User: Which surface of bacterial GDP-mannose pyrophosphatase does this 63-residue minibinder cover?

Target: MQPPEELATTPLPPRWERLDQRTLASTRVFDLQSVRFRHPRRAVERDFVVIDAPDWVNIVARTTDNRIVLVNQFRYGSDGFSWEIPGGIIERGEDPVVAGLRELQEETGYGGGKARLLGSIRPNPAIMNNHCHFVLADGVEPLHAQAWDADEELQMALLPADDVYTLARTGGITHSLTLCALFLYEPLRHAVP

Starting binder: MTAREQARELKRQYSERYADDPNVIVSAWKNPRLGVIVVMPVRRDDDGVIVPFGNYRFPIEDQ

Modelled complex:
């Protein structure tokens, strides 16, 4: 793969040298760090905030009748509800595609089919050091014919892709990772399963 | 046997049976919402596509 010529003709900015770090706070979901960097050519050192977080996964799950699985839940960070694709934290040593299937099953009871990595992104490279991995699972279905009724914390919906993209473009989806996953999925949405 | 013991034994059996196949991954986890331990063997093909070929649930009944 060749990058556009314009990108290849511009020299890279200087790479700062990462020195030491210290933890400012630890939580169950991330550590807040102060990281010292040194400029390669100037006598300048600066401390920068880095959020040290595990990798994340989100999964575009397409049912056997060609609908996308969405979940809606209260999000403490925004103090409101958020329509998203299923996802969560990837466990240490866990394959990202397996993590996506696990989160799908845990949140919705859907599974089976076949799954692959759709892509990976950095959520916020200015201050975070993790990746979010996106999984495409095709041909998913309920794993059990039961009322897994009791998840009052989650609302599930199954929508055709056209409705999902309309929802996304009209502001009904504001979760950036879901929008990133939908961006990566869009070229594949019309492919034969 | 407890659900934990059953799940651990099943994971061990799959891991041993497929020990020489790097394309088989045997995942196991607790699903607290459903009160089960899940064991899920998957197979990765040459294109990196992962296909589950089992999904075993062990109810956690010993309180």
């Amino acid at each position: 793969m060749q990058p556009p010529e314009e990108l290849a003709t511009t020299p890279l900015p200087p790479r700062w040298e990462r020195l030491d770090q210290r933890t400012l706070a630890s939580t169950r979901v991330f550590d807040l760090q102060s990281v010292r960097f040194r400029h390669p050519r100037r006598a300048v050192e600066r401390d920068f905030v880095v959020i040290d977080a595990p990798d994340w996964v989100n999964i575009v799950a397409r049912t056997t009748d060609n609908r996308i699985v969405l979940v809606n839940q209260f999000r403490y960070g925004s103090d409101g509800f958020s329509w998203e694709i299923p996802g969560g934290i990837i466990e240490r040593g866990e394959d990202p595609v397996v993590a996506g299937l696990r989160e799908l099953q845990e949140e919705t009871g859907y599974g089976g089919g076949k799954a692959r990595l759709l892509g990976s992104i950095r959520p916020n490279p200015a201050i975070m050091n993790n990746h979010c991995h996106f999984v495409l699972a095709d041909g998913v279905e309920p794993l059990h014919a039961q009322a897994w009724d009791a998840d009052e914390e989650l609302q599930m919906a199954l929508l055709p892709a056209d409705d999902v993209y309309t929802l996304a473009r009209t502001g009904g989806i504001t979760h950036s990772l879901t929008l990133c996953a939908l961006f990566l999925y869009e070229p594949l949405r019309h492919a034969v399963p | 046997m407890t659900a934990r013991e059953q799940a651990r034994e099943l994971k061990r059996q799959y891991s041993e049976r497929y020990a020489d196949d790097p394309n088989v991954i045997v995942s196991a986890w607790k699903n607290p919402r459903l009160g089960v331990i899940v064991v899920m063997p998957v197979r990765r093909d040459d294109d990196g596509v992962i296909v589950p070929f089992g999904n075993y649930r062990f109810p956690i009944e010993d309180q």

Advisor: Its sheet lies across the target helix bearing Val97, Val98, Leu101 and Gln105, and pairs with a target strand at Ala115. Nearby target loops offer Asp95, His144 and Asp151. Every structure and change in binding here is predicted, not measured.

User: Does the binder replacement R57D improve affinity?

Advisor: Yes, predicted affinity improves. Arg57, on the binder's fourth strand, rests against the target's His144, whereas aspartate hydrogen-bonds to it. A short carboxylate probably makes a better partner for that ring. Binder Leu34 also gains contact with His144, and this becomes the best design so far.

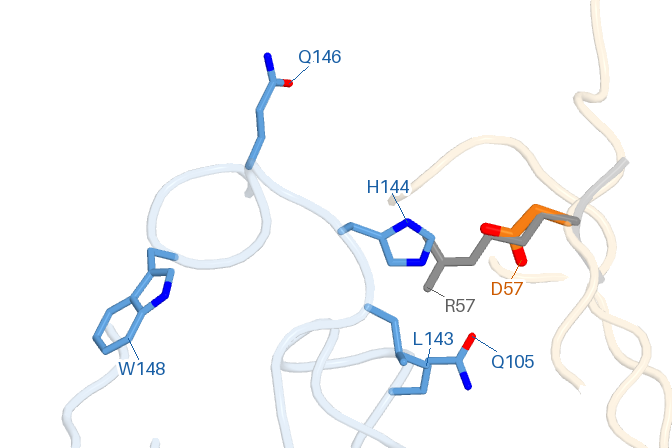
R57D beside target His144 and Trp148, with the old side chain gray, the new one orange and target residues blue. The close-ups each come from a single predicted structure, whose polar contacts are dashed; the text goes by what most predictions agree on, which may be fewer bonds.

User: Would you keep or drop V42I?

Advisor: Drop it; predicted binding suffers. Val42, on the binder's second strand, grazes target Val98. Isoleucine finds no lasting contact, and binder Ile25 loses target Asp95 and Val98, suggesting that even a little extra bulk disturbs the fit.

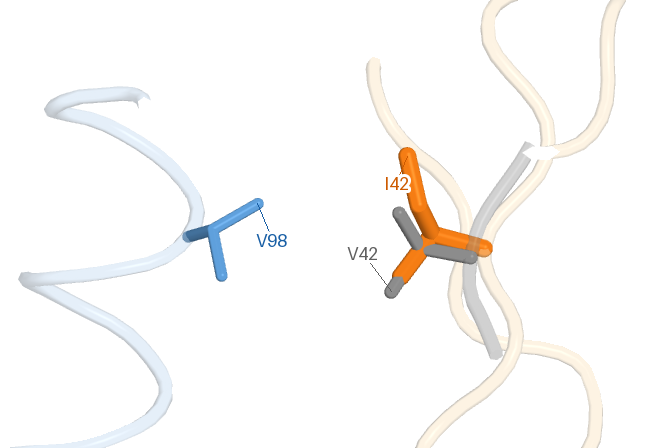
V42I near target Val98.

User: Does R33Y damage the interface?

Advisor: Yes, binding is expected to suffer. Arg33, in a binder loop, forms a salt bridge with target Asp151. Tyrosine leans on target Glu106 instead, which apparently cannot make up for the lost charge pair. Arginine stays.

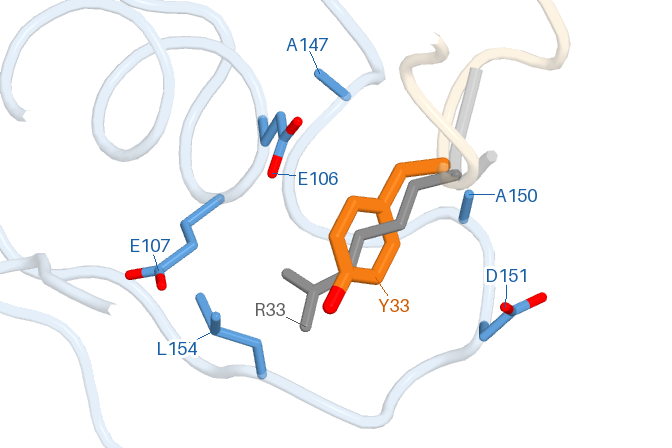
R33Y with target Glu106 and Asp151.

User: Would R33A strengthen the binder's grip?

Advisor: No, it greatly weakens the modelled grip. Alanine gives up the bridge to target Asp151 and makes no stable contact in return, probably because it is both uncharged and too short.

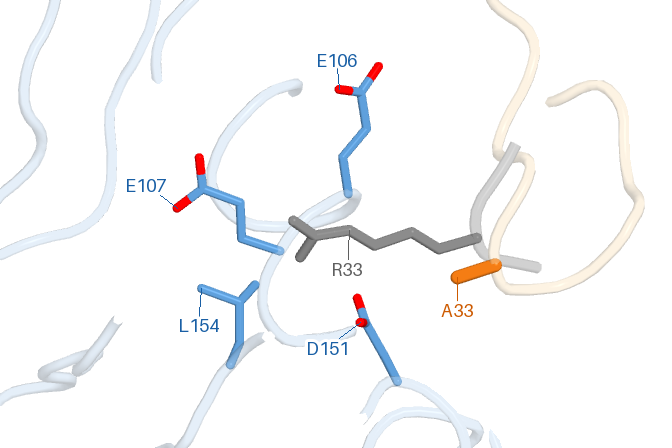
R33A with target Glu107 and Asp151.

User: Does I50R improve affinity?

Advisor: No, predicted affinity drops sharply. Ile50, on the binder's third strand, sits against target Val97 and shares a backbone hydrogen bond with Ala115. Arginine preserves both and forms a salt bridge to target Asp95, but binder Arg44 loses its own bridge there. The two arginines may compete, while putting charge beside a hydrophobic patch.

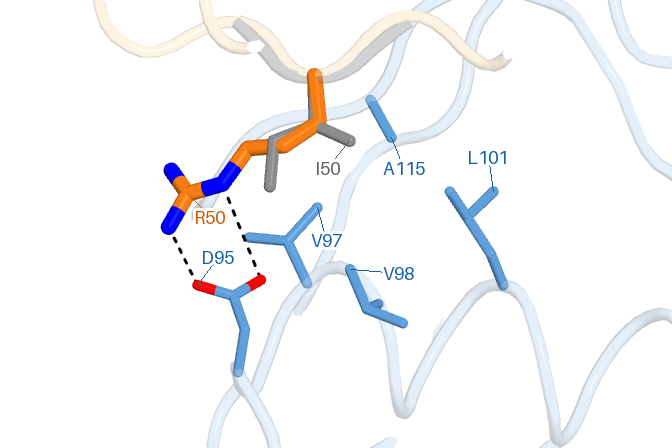
I50R among target Asp95, Val97 and Ala115.

User: Keep or drop D57P?

Advisor: Drop it; computed binding suffers. Proline still touches target His144 but loses aspartate's hydrogen bond, and its constrained backbone may suit the binder strand poorly. Asp57 stays.

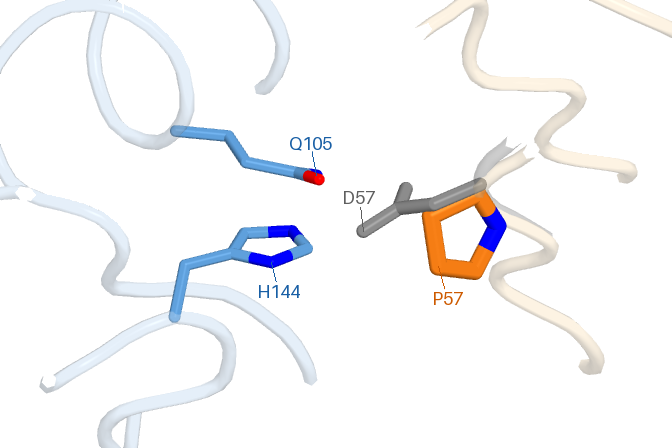
D57P near target Gln105 and His144.

User: Does the replacement R33F harm the interface?

Advisor: Yes, binding is predicted to suffer. Phenylalanine lies against target Trp148, Ala150 and Asp151 but cannot form the salt bridge. Both aromatic replacements cost less than alanine, so packing seems to recover part of what arginine provides.

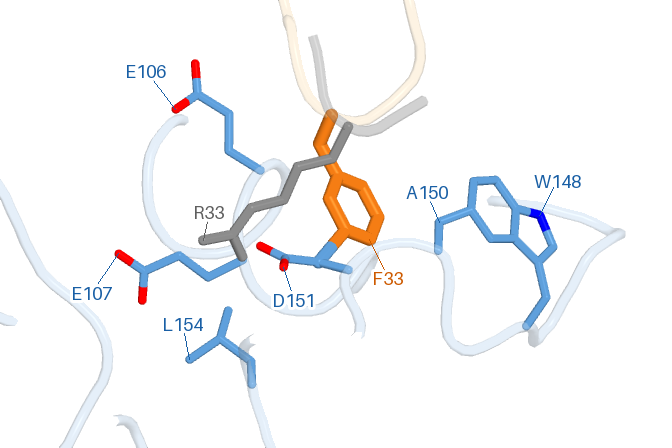
R33F beside target Trp148, Ala150 and Asp151.

User: Would V38T tighten the grip?

Advisor: No, predicted binding stays roughly where it is. On the binder's second strand, valine and the similarly shaped threonine both just brush target Gln105, so the hydroxyl seems to add little. The best design so far retains Val38.

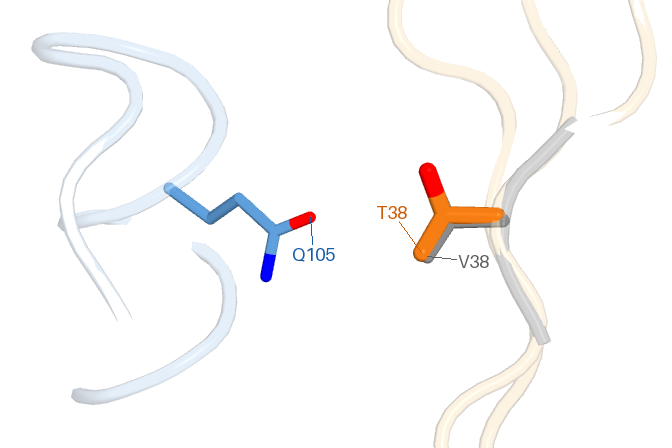
V38T near target Gln105.

User: Does I50Y raise affinity?

Advisor: Yes, predicted affinity improves. Tyrosine keeps isoleucine's contact with target Val97 and the backbone bond to Ala115. It adds packing against target Asp95, Val98 and Ala115, plus a hydrogen bond to Asp95, while binder Val42 settles onto Val98. A ring with a polar tip plausibly suits this hydrophobic patch with its acidic rim. This step adds I50Y to R57D in the best design so far.

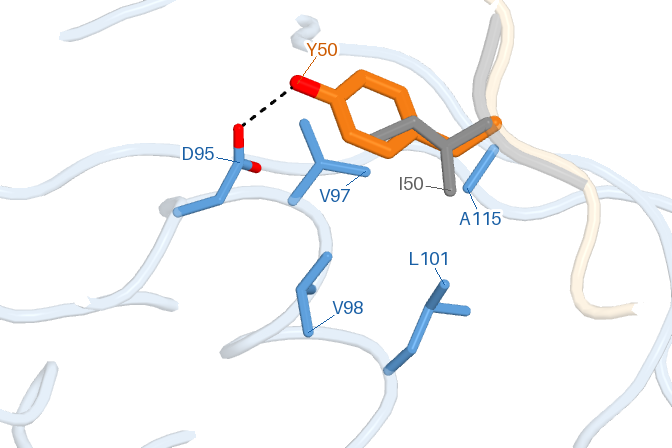
I50Y among target Asp95, Val97, Val98 and Ala115.

User: Would you keep N31I or drop it?

Advisor: Drop it; modelled binding suffers badly. Asn31, on the binder's first strand, only skims target Trp148. Isoleucine presses on target Gln105 and Glu106, while binder Val42 and Pro52 lose target Val98 and Leu101, respectively. A branched hydrophobic group against polar residues may lever the sheet away from better contacts.

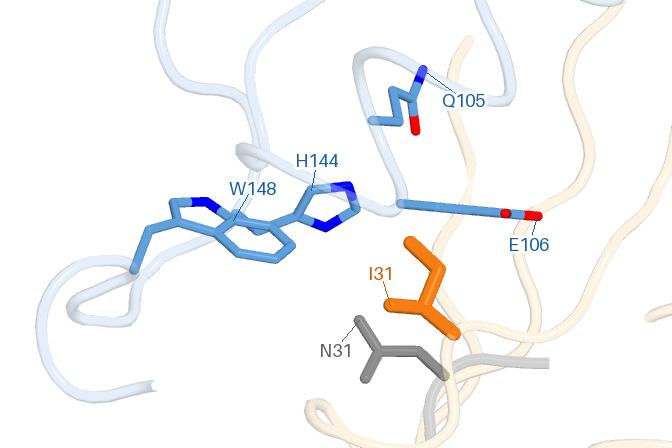
N31I with target Gln105, Glu106 and Trp148.

User: Does S27Q damage the interface?

Advisor: Yes, binding is expected to suffer severely. Ser27, also on the binder's first strand, lightly touches target Glu94, Val98 and Arg102. Glutamine holds no steady contact, binder Val42 leaves target Val98, and binder Pro52 leaves target Leu101 and Gly112. The longer side chain probably cannot fit without shifting the binder.

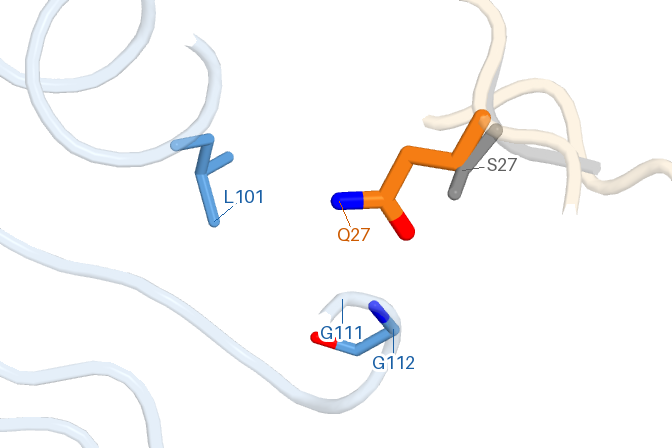
S27Q, with the old binder overlaid on the new pose and target Leu101, Gly111 and Gly112 drawn.

User: Would Y50F strengthen the grip?

Advisor: No, it weakens the predicted grip. Phenylalanine keeps the backbone bond and most of the packing, but loses the hydrogen bond to target Asp95 and the packing on Ala115. Other contacts shift too: binder Trp29 gains a hydrogen bond to target Glu106, while binder Val42 loses target Val98. Since only the hydroxyl is removed, it appears to help seat the ring.

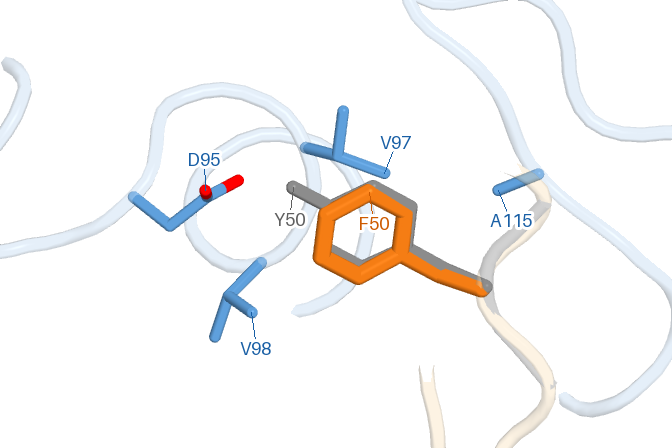
Y50F beside target Asp95, Val97 and Val98.

User: Does Y50W improve affinity?

Advisor: No, computed affinity falls steeply. Tryptophan retains the backbone bond and touches target Asp95 and Val97, but loses the Asp95 hydrogen bond and the packing on Val98 and Ala115. Binder Met40 and Val42 also come off the target helix, despite new contacts around target Glu106. The larger ring likely fits poorly, and Tyr50 stays.

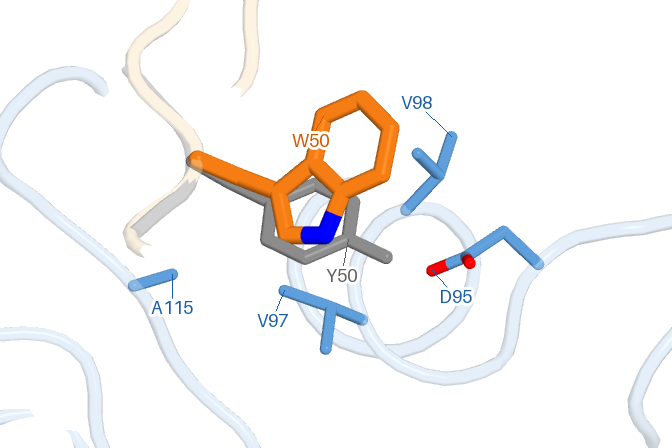
Y50W beside target Asp95, Val97 and Ala115.

User: Keep or drop R44K?

Advisor: Either way; predicted binding hardly shifts. Arg44, on the binder's second strand, forms a salt bridge with target Asp95, whereas lysine has no stable partner. The contacts don't explain why that loss costs so little. The best design so far keeps arginine.

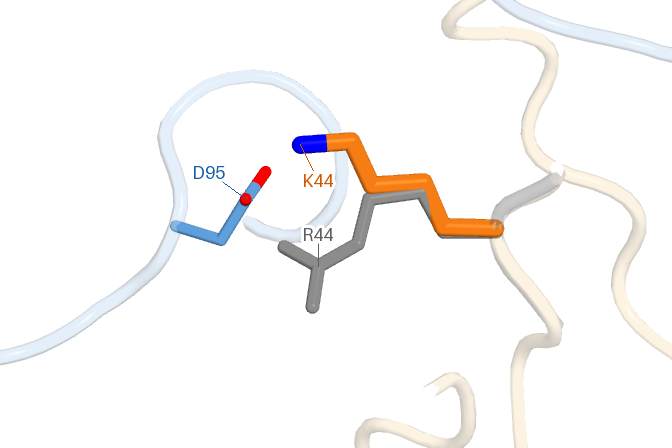
R44K near target Asp95.

User: Does V42W hurt the interface?

Advisor: Yes, binding is predicted to suffer greatly. Binder Val42 rests on target Val98, but with tryptophan the binder cannot be placed reliably, so its contacts are unknown. Crowding is a plausible cause, consistent with the isoleucine step.

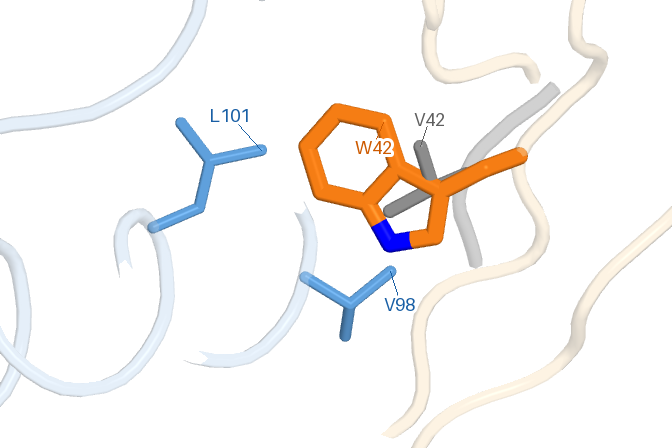
V42W with target Val98 and Leu101.

User: Which design is best overall?

Advisor: The one carrying R57D and I50Y. It is predicted to bind far better than the starting binder, with a confidently modelled interface.

Its sequence: MTAREQARELKRQYSERYADDPNVIVSAWKNPRLGVIVVMPVRRDDDGVYVPFGNYDFPIEDQ

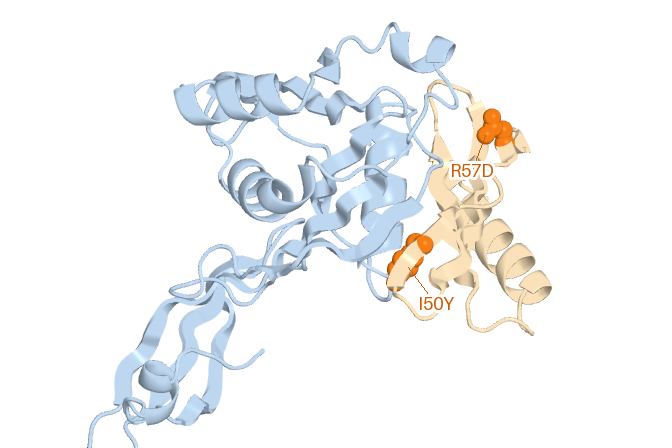
The whole final complex, with the target pale blue, the binder pale orange and the I50Y and R57D side chains as orange spheres.

User: What does this target want from a binder?

Advisor: The predictions favor a sheet lying close to the target helix, with matched polar partners around it. Binder position 50 does best with tyrosine, which covers target Val97 and Val98, hydrogen-bonds to Asp95 and keeps the backbone pairing with Ala115. Position 57 favors aspartate for target His144, and position 33 favors arginine for target Asp151. Binder Ile25, Trp29, Met40 and Pro52 supply further packing, though no step tests them.

Near the helix, the predictions favor keeping the binder's compact Ser27, Asn31 and Val42, while V38T and R44K are tolerated. They argue against added bulk at 27 or 42, isoleucine at 31, losing the charge at 33, proline at 57, and arginine, phenylalanine or tryptophan in place of Tyr50.